# Substitutions in a minibinder against a CGNR zinc finger protein

The target was a CGNR zinc finger domain-containing protein from Bacillaceae: MNENIETVLSFLNTWEISNRDRVPFENLSTPQALQQFIQTHLGLTNSIDSLDEVRNFRNDLRSSIQTDLEEMINEWLIVRKIVPRVSHAMGKFKLGFSAPSKESVIDQVLIATLETIQDGDINRIKSCPDCKYFFFDKSKSNTKKWCSMNKNSPTGRACGTIAKVRRHREKNKK

The starting design was a 65-residue minibinder: SPDYYGEFKAMDPDQIAAKIEELGAQEDTDDVRIQLYALIIASRNLEGQSPRYKEKIKRAKEILK

Computed backbone of the complex, before any changes:
Amino acid sequence: MNENIETVLSFLNTWEISNRDRVPFENLSTPQALQQFIQTHLGLTNSIDSLDEVRNFRNDLRSSIQTDLEEMINEWLIVRKIVPRVSHAMGKFKLGFSAPSKESVIDQVLIATLETIQDGDINRIKSCPDCKYFFFDKSKSNTKKWCSMNKNSPTGRACGTIAKVRRHREKNKK
Amino acid sequence: SPDYYGEFKAMDPDQIAAKIEELGAQEDTDDVRIQLYALIIASRNLEGQSPRYKEKIKRAKEILK
Repeated sequence: MNENIETVLSFLNTWEISNRDRVPFENLSTPQALQQFIQTHLGLTNSIDSLDEVRNFRNDLRSSIQTDLEEMINEWLIVRKIVPRVSHAMGKFKLGFSAPSKESVIDQVLIATLETIQDGDINRIKSCPDCKYFFFDKSKSNTKKWCSMNKNSPTGRACGTIAKVRRHREKNKK
Repeated sequence: SPDYYGEFKAMDPDQIAAKIEELGAQEDTDDVRIQLYALIIASRNLEGQSPRYKEKIKRAKEILK
């Protein structure tokens, strides 16, 4: 699984539902939490985007990546002025993408998404129908429906059973 | 460049509607298109607060055609 896919998945999962108690959790809860995310996953020190803008983009991406991605992503590309960029290095031409600023989490995730599309892997990014956690389908036939990464639940059936026991679970997220 | 998303996210449905019609009356420039798309993005984020934002998204997309 390449770095672009890891970036997109990490960003999508900044909102999550715990398997144990089924309580939604916003990991991008403060500007400091956003700062932590961009340092950990993007290697950036700052982002010019407000917390609210970042959450909005995350929500747009989560709601559309398996359905109407084409329309949603083209709207953001226009607004963010993302453009193709040709580069030539070591005797090879490469087609990439660039943003007006390198200090934008929205633009970096947009570019990672475009590169995942270009590589032909975007349809392998899926949400679990039970817990809504996003995963990458590594299966040969691209037929996986439930996350195996979300607490080792291959069917997501544990998420449905978790509702009965969620009061006993502790969620230690900050 | 201007922060259109930030501006439009603060608007209620009546303000959004007025802005859409204002933009629709202007020449079809790149900046007008960027504003209409920023309006669509902001309105989609606000749909949870009022179903009226969905109607404004539809109107903005009609103007963009």

The site was largely helical, combining acidic target residues (Glu53, Asp60, Glu71, Glu75) with a hydrophobic patch (Trp76, Ile78, Val79). The binder faced it with Tyr5 and Lys9 from helix 1, Tyr37, Ile41, Arg44 and Asn45 from helix 3, and Lys61 from helix 4. All structures and binding outcomes were computed, not measured. Each round made substitutions in the working design, the best binder so far.

## Round 1: Tyr5 to Arg, Arg44 to Tyr

When this pair was introduced, predicted binding weakened sharply. Tyr5 had rested against target Glu53 and Asn56, and Arg44 had formed salt bridges with target Asp60 and Glu75. Tyrosine cannot supply that charge, although no reliable pose emerged to confirm a cause.

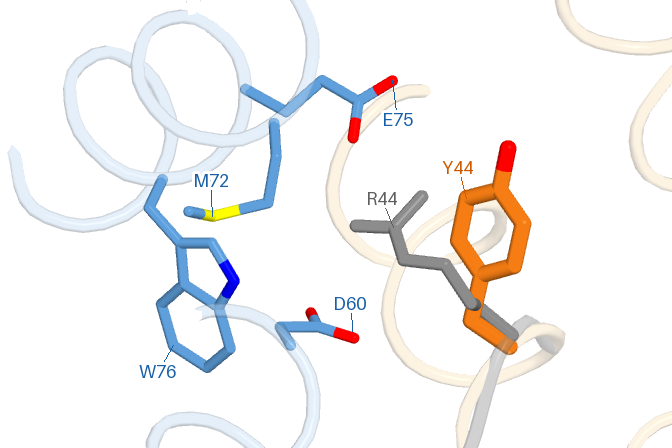
Arg44 to Tyr, overlaid on the earlier pose, with the old side chain gray, the new orange, and target Asp60, Met72, Glu75 and Trp76 blue. These views use one predicted model apiece and draw its polar contacts as dashes; the text counts only contacts that most of the models share.

## Round 2: Tyr5 to Leu, Tyr37 to Phe, Ile41 to Phe, Asn45 to Tyr

This variant's modelled binding fell far below the working design's, and its placement was uncertain. Ile41 had nestled against target Glu75, Trp76 and Val79, where a ring may fit poorly, but any of the substitutions could have contributed.

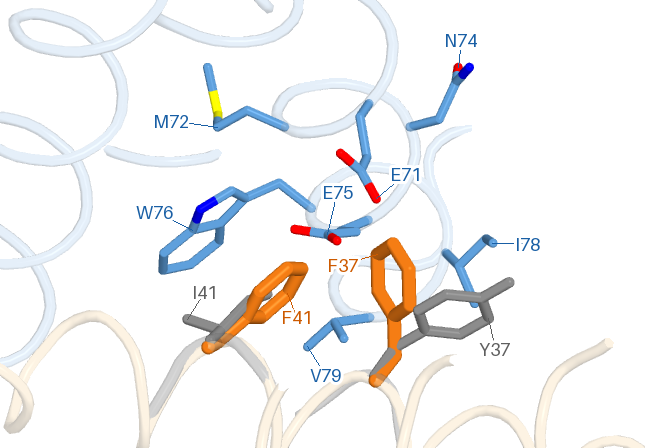
Ile41 to Phe and Tyr37 to Phe, overlaid on the earlier pose near target Glu75, Trp76, Ile78 and Val79.

## Round 3: Asp3 to His, Tyr5 to Lys, Tyr37 to Val, Ile40 to Lys

With these applied, expected binding was greatly reduced, and no dependable complex emerged. Losing both tyrosine rings plausibly stripped packing from target Glu53, Asn56, Glu75 and Ile78.

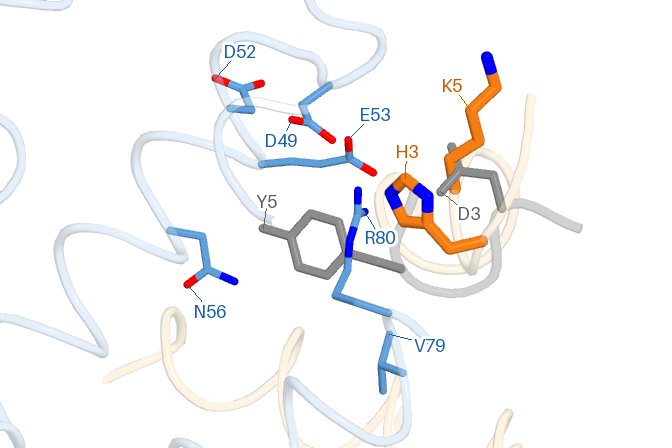
Tyr5 to Lys and Asp3 to His, overlaid on the earlier pose near target Asp52, Glu53 and Asn56.

## Round 4: Tyr5 to Asn, Lys9 to Arg, Tyr37 to Phe, Asn45 to Leu

For this set, the computed verdict was strongly unfavorable. Arginine could in principle have preserved Lys9's salt bridge to target Asp52, while asparagine offered less packing surface than Tyr5. Without a trustworthy pose, the cause stayed open.

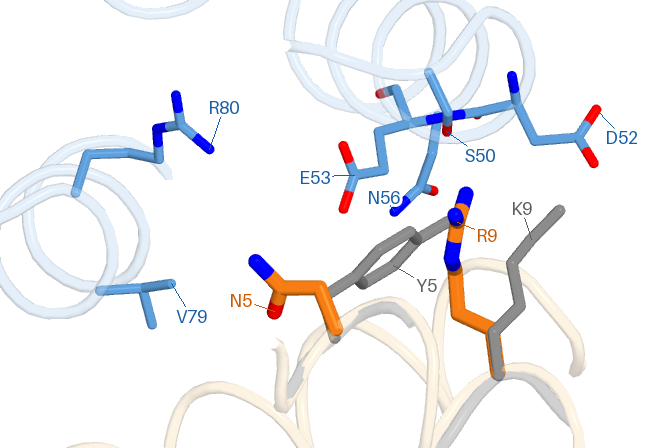
Tyr5 to Asn and Lys9 to Arg, overlaid on the earlier pose near target Asp52, Glu53 and Asn56.

## Round 5: Asp3 to Asn, Ala10 to Lys, Asn45 to Gln, Leu46 to His

Introducing these improved predicted binding, and all four were carried forward. In the binder's opening loop, Asn3 hydrogen-bonded to target Glu53, which Asp3 had probably repelled. That relief was a plausible, though unisolated, cause. Gln45 only grazed target Asn56, where Asn45 had packed, and positions 10 and 46 made no steady contact.

Elsewhere, Tyr5 shifted its packing from target Asn56 to Trp76, Lys9 and Ala38 settled against target Glu53 and Val79 respectively, and Arg44 lost packing against target Asp60 but kept the salt bridge.

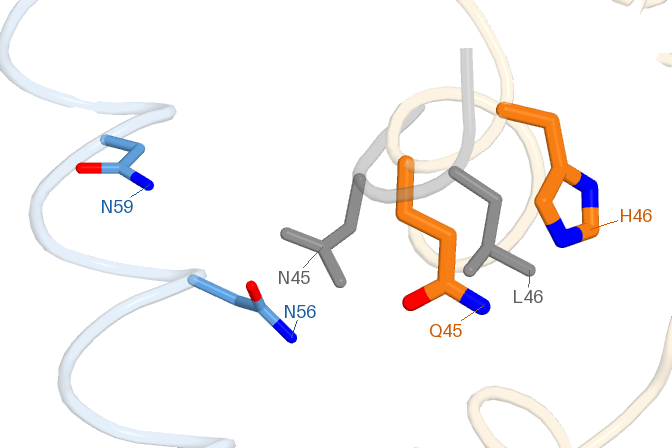
Asn45 to Gln and Leu46 to His, with target Asn56 and Asn59.

## Round 6: Tyr5 to Phe, Lys9 to Ser, Asp30 to Glu, His46 to Leu

This variant underperformed the working design in predicted binding. Phe5 retained ring packing but lacked the hydroxyl for hydrogen bonding to target Asn56, and Ser9 gave up the salt bridge to target Asp52. Positions 30 and 46 stayed off the interface.

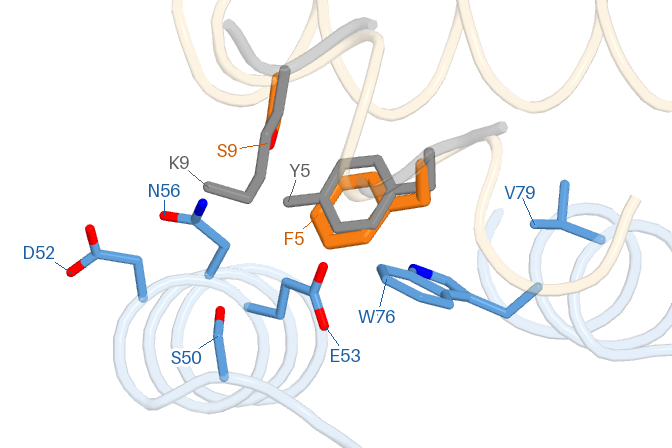
Tyr5 to Phe and Lys9 to Ser, with target Asp52, Glu53, Asn56 and Trp76.

## Round 7: Ile41 to Lys

With Ile41 changed to Lys, expected binding dropped steeply, leaving no credible pose. Placing a charge against target Trp76 and Val79 probably cost more than nearby Glu75 could repay.

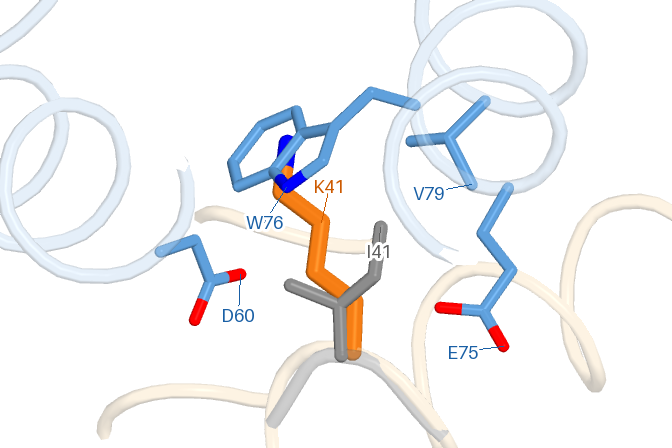
Ile41 to Lys, overlaid on the earlier pose near target Glu75, Trp76 and Val79.

## Round 8: Tyr37 to Phe

For Tyr37 to Phe, the computed verdict was heavily unfavorable, and the binder could not be placed reliably. Tyr37 had lain against target Glu75 and Ile78. Only its hydroxyl was removed, suggesting that polarity mattered here, although no hydrogen bond had been identified.

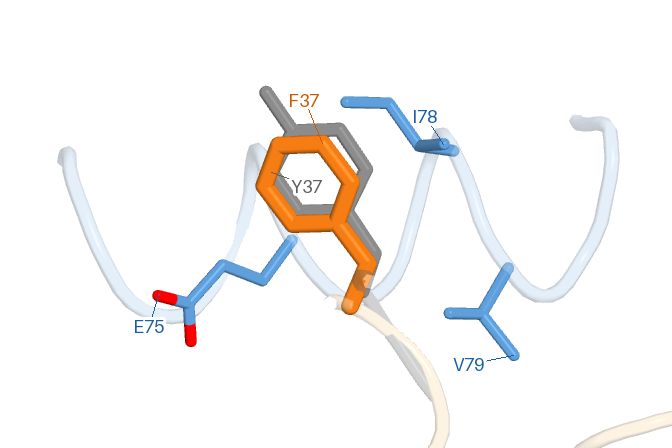
Tyr37 to Phe, with target Glu75, Ile78 and Val79.

## Round 9: Lys9 to Ser, Ser50 to Asn

Once these were introduced, modelled binding improved, and both were kept. Ser9 surrendered the salt bridge to target Asp52 and merely brushed Glu53, while binder loop position 50 remained without steady contact. Gln45 replaced Tyr5 as the hydrogen-bond partner of target Asn56. These shifts did not clearly explain the gain, but the bridge appeared dispensable.

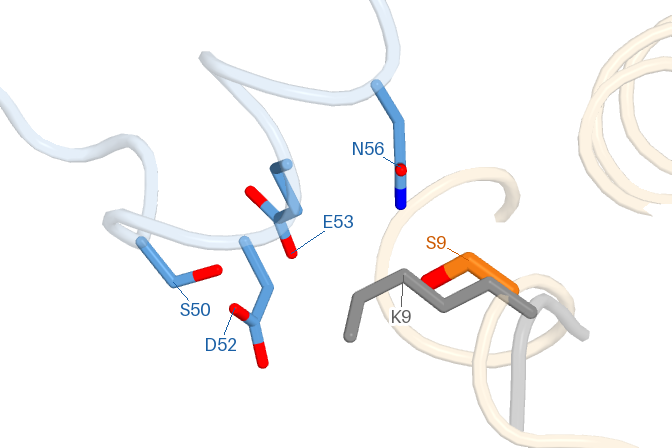
Lys9 to Ser, with target Asp52, Glu53 and Asn56.

## Round 10: Asn3 to Lys, Ile40 to Arg

This variant's predicted binding trailed the working design badly. Arg40 formed salt bridges with target Glu71 and Glu75, where Ile40 had hardly reached Glu75, and Pro2 met target Arg80. Lys3, however, lost the hydrogen bond to target Glu53.

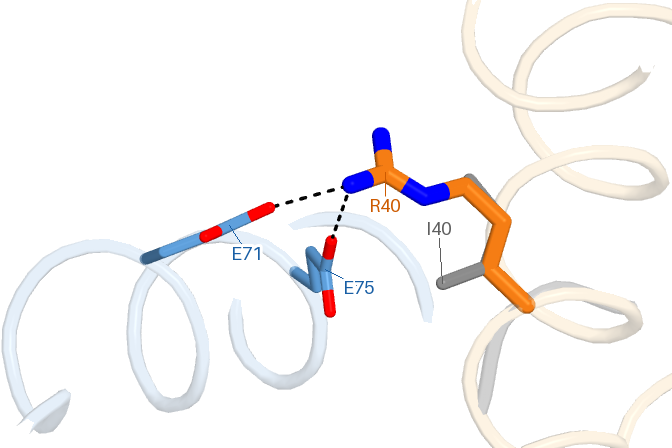
Ile40 to Arg, with target Glu71 and Glu75.

## Round 11: Asn3 to Lys

With Asn3 to Lys alone, expected binding was again greatly reduced, so it could have accounted for the previous loss. Lys3 found no steady partner, although Tyr5 regained its hydrogen bond to target Asn56. A short amide apparently suited target Glu53 better than a long, flexible cation.

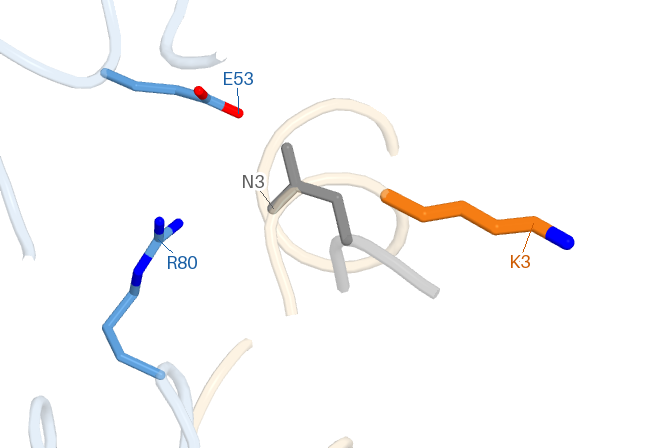
Asn3 to Lys, with target Glu53 and Arg80.

## Round 12: Gly6 to Ser, Ile34 to Val, Gln45 to Leu, Lys61 to Ile

The computed verdict on these was very unfavorable, with no dependable pose. Gly6 and Ile34 had been marginal contacts. Perhaps more importantly, aliphatic replacements could reproduce neither Gln45's hydrogen bond to target Asn56 nor Lys61's salt bridge to target Glu71.

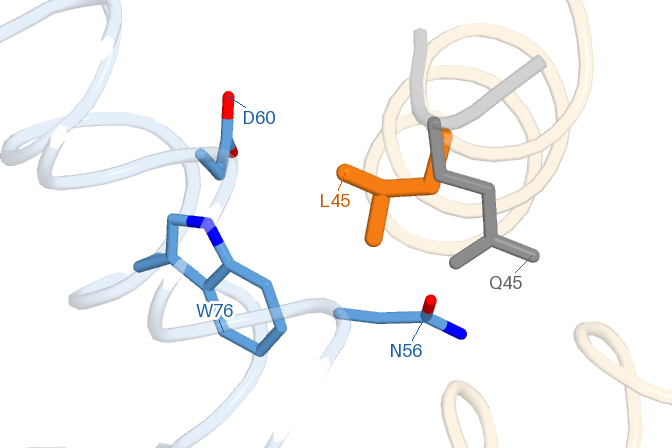
Gln45 to Leu, with target Asn56, Asp60 and Trp76.

## Round 13: Ala38 to Ile, Ile41 to Met, Gln45 to Met, Lys61 to Arg

When these were introduced, predicted binding weakened severely and the pose became uncertain. Enlarging Ala38 may have crowded target Val79, and Met45 lacked an amide for target Asn56, but neither effect was isolated.

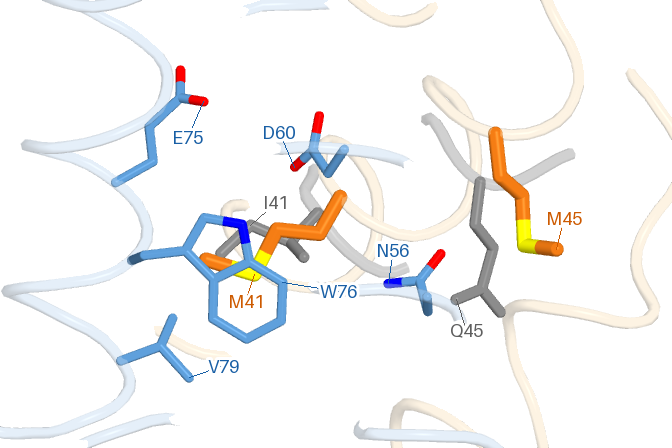
Ile41 to Met and Gln45 to Met, with target Asn56, Trp76 and Val79.

## Round 14: Tyr5 to Trp, Tyr37 to Ala, Ile41 to Arg, Arg44 to Asn

This variant fell far short of the working design in modelled binding and could not be placed confidently. Helix 3 lost a ring, a hydrophobic side chain and the Arg44 charge together, probably undoing its hold around target Glu75.

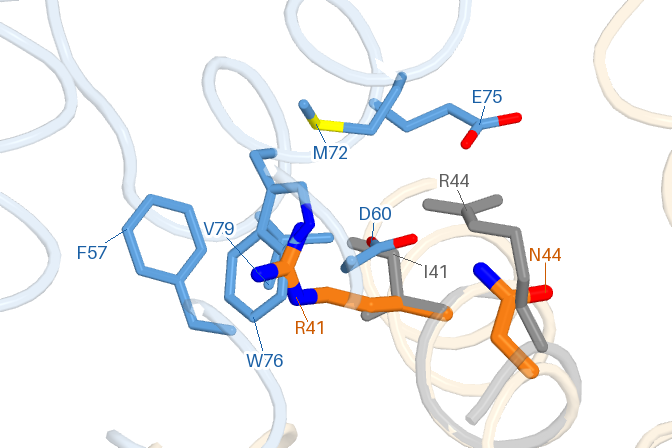
Ile41 to Arg and Arg44 to Asn, overlaid on the earlier pose near target Asp60, Glu75 and Trp76.

## Round 15: Lys61 to Met

With Lys61 changed to Met, expected binding was much reduced. Methionine, similar in length but uncharged, only skimmed target Glu71, implying that the lost salt bridge was important.

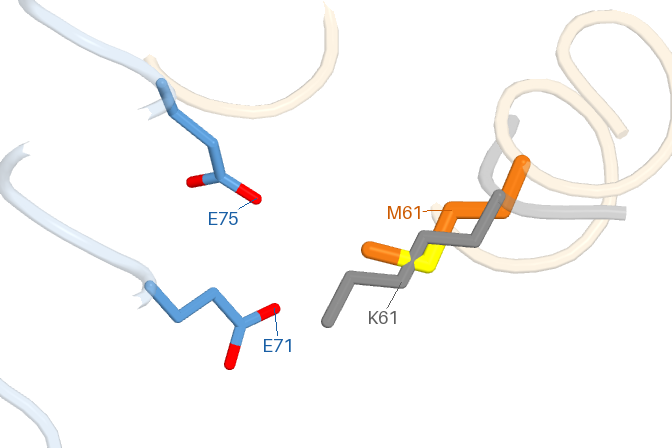
Lys61 to Met, with target Glu71 and Glu75.

## Round 16: Ile34 to Asn, Ile40 to Trp, Ile41 to Val, Arg44 to Leu

Here the computed verdict was strongly unfavorable, and the binding geometry was unresolved. Leu44 could not pair with target Asp60 and Glu75, and Val41 offered less hydrophobic surface; either may have contributed.

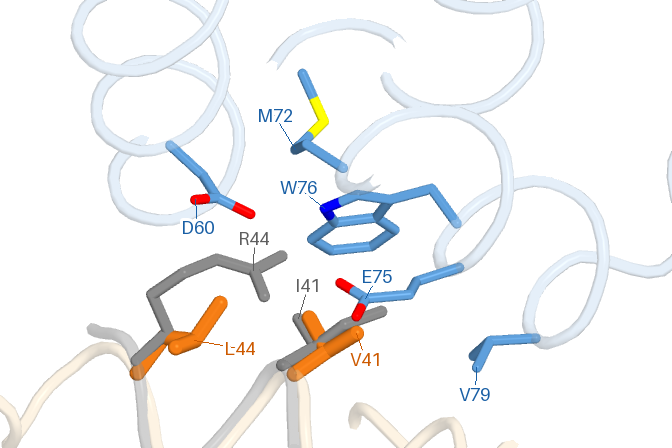
Arg44 to Leu and Ile41 to Val, overlaid on the earlier pose near target Asp60, Glu75 and Val79.

## Round 17: Ser1 to Ala, Tyr5 to Phe, Ser9 to Thr, Tyr37 to Asn

Introducing these weakened predicted binding. Phe5 lost packing against target Trp76, as did Ala38 against target Val79, and positions 1 and 9 lost faint contacts, although Ile34 closed onto target Ile78 and Lys81. Asn37 still lay against target Glu75 and Ile78, consistent with a preference for some polarity there.

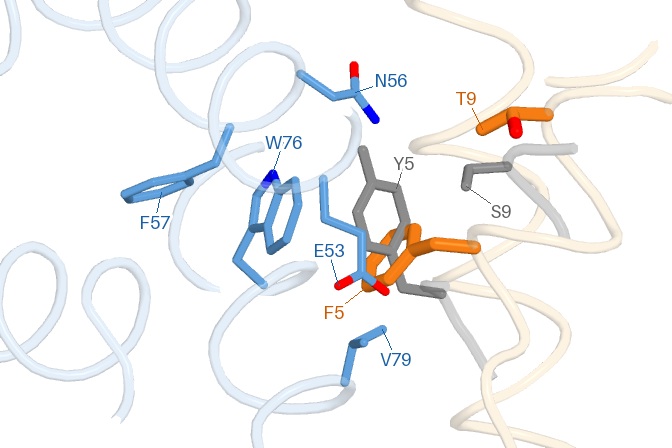
Tyr5 to Phe and Ser9 to Thr, with target Glu53, Asn56 and Trp76.

## Round 18: Ile41 to Leu, Arg44 to Trp

This variant underperformed the working design in modelled binding and adopted a different pose. Leu41 met target Trp15 and Asn59, while Trp44 hydrogen-bonded to the target Arg62 backbone and lay against Arg62, Ser63, Ser127, Lys132 and Phe134. The original pair probably helped position the binder around target Glu75.

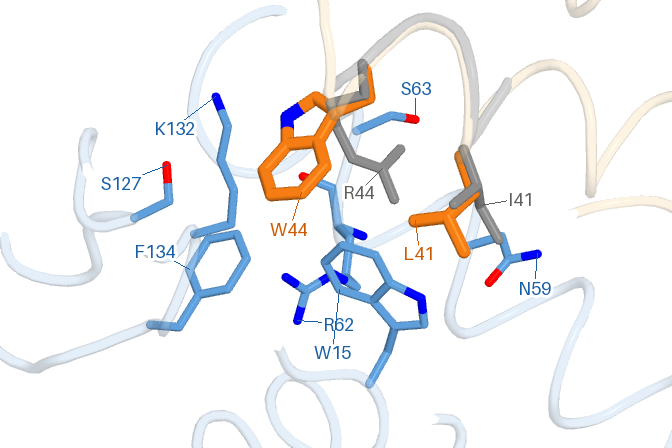
Arg44 to Trp and Ile41 to Leu, with the old binder overlaid on the new pose near target Trp15, Asn59, Arg62 and Phe134.

## Round 19: Lys56 to Phe

With Lys56 changed to Phe, expected binding was enhanced, and the substitution was kept. Neither side chain at this helix 4 position steadily touched the target, so contacts did not explain the gain.

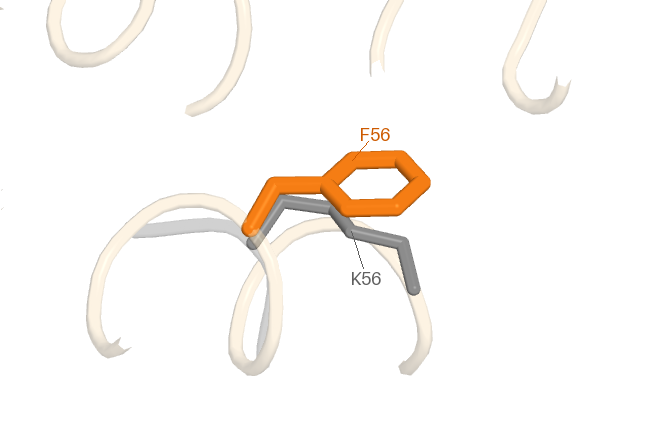
Binder Lys56 to Phe, with no target residue close enough to draw.

## The resulting design

The best design combined Asp3 to Asn, Lys9 to Ser, Ala10 to Lys, Asn45 to Gln, Leu46 to His, Ser50 to Asn and Lys56 to Phe. Its predicted binding far exceeded the starting design's, and its interface was confidently modelled.

Its sequence was: SPNYYGEFSKMDPDQIAAKIEELGAQEDTDDVRIQLYALIIASRQHEGQNPRYKEFIKRAKEILK

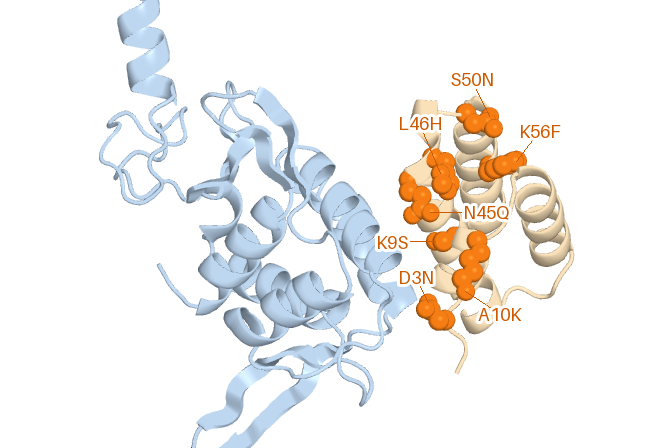
The final complex, with the target pale blue, the binder pale orange and substituted side chains as orange spheres.

## What the target wants from a binder

The predictions favored hydrophobic packing flanked by well-placed charges. Binder Ile41 and a small Ala38 covered target Val79, with Ile41 and Tyr5 meeting target Trp76 and Tyr37 lying against target Glu75 and Ile78. Arg44 paired with target Asp60 and Glu75, and Lys61 with target Glu71. Neutral amides at binder positions 3 and 45 hydrogen-bonded to target Glu53 and Asn56 respectively.

Single substitutions argued against lysine at binder positions 3 or 41, removing the Tyr37 hydroxyl, or neutralizing Lys61. Replacing Tyr5 or Arg44 was also disfavored, though only tested in combinations. Despite the site's acidity, the predictions favored positive charge only at particular positions.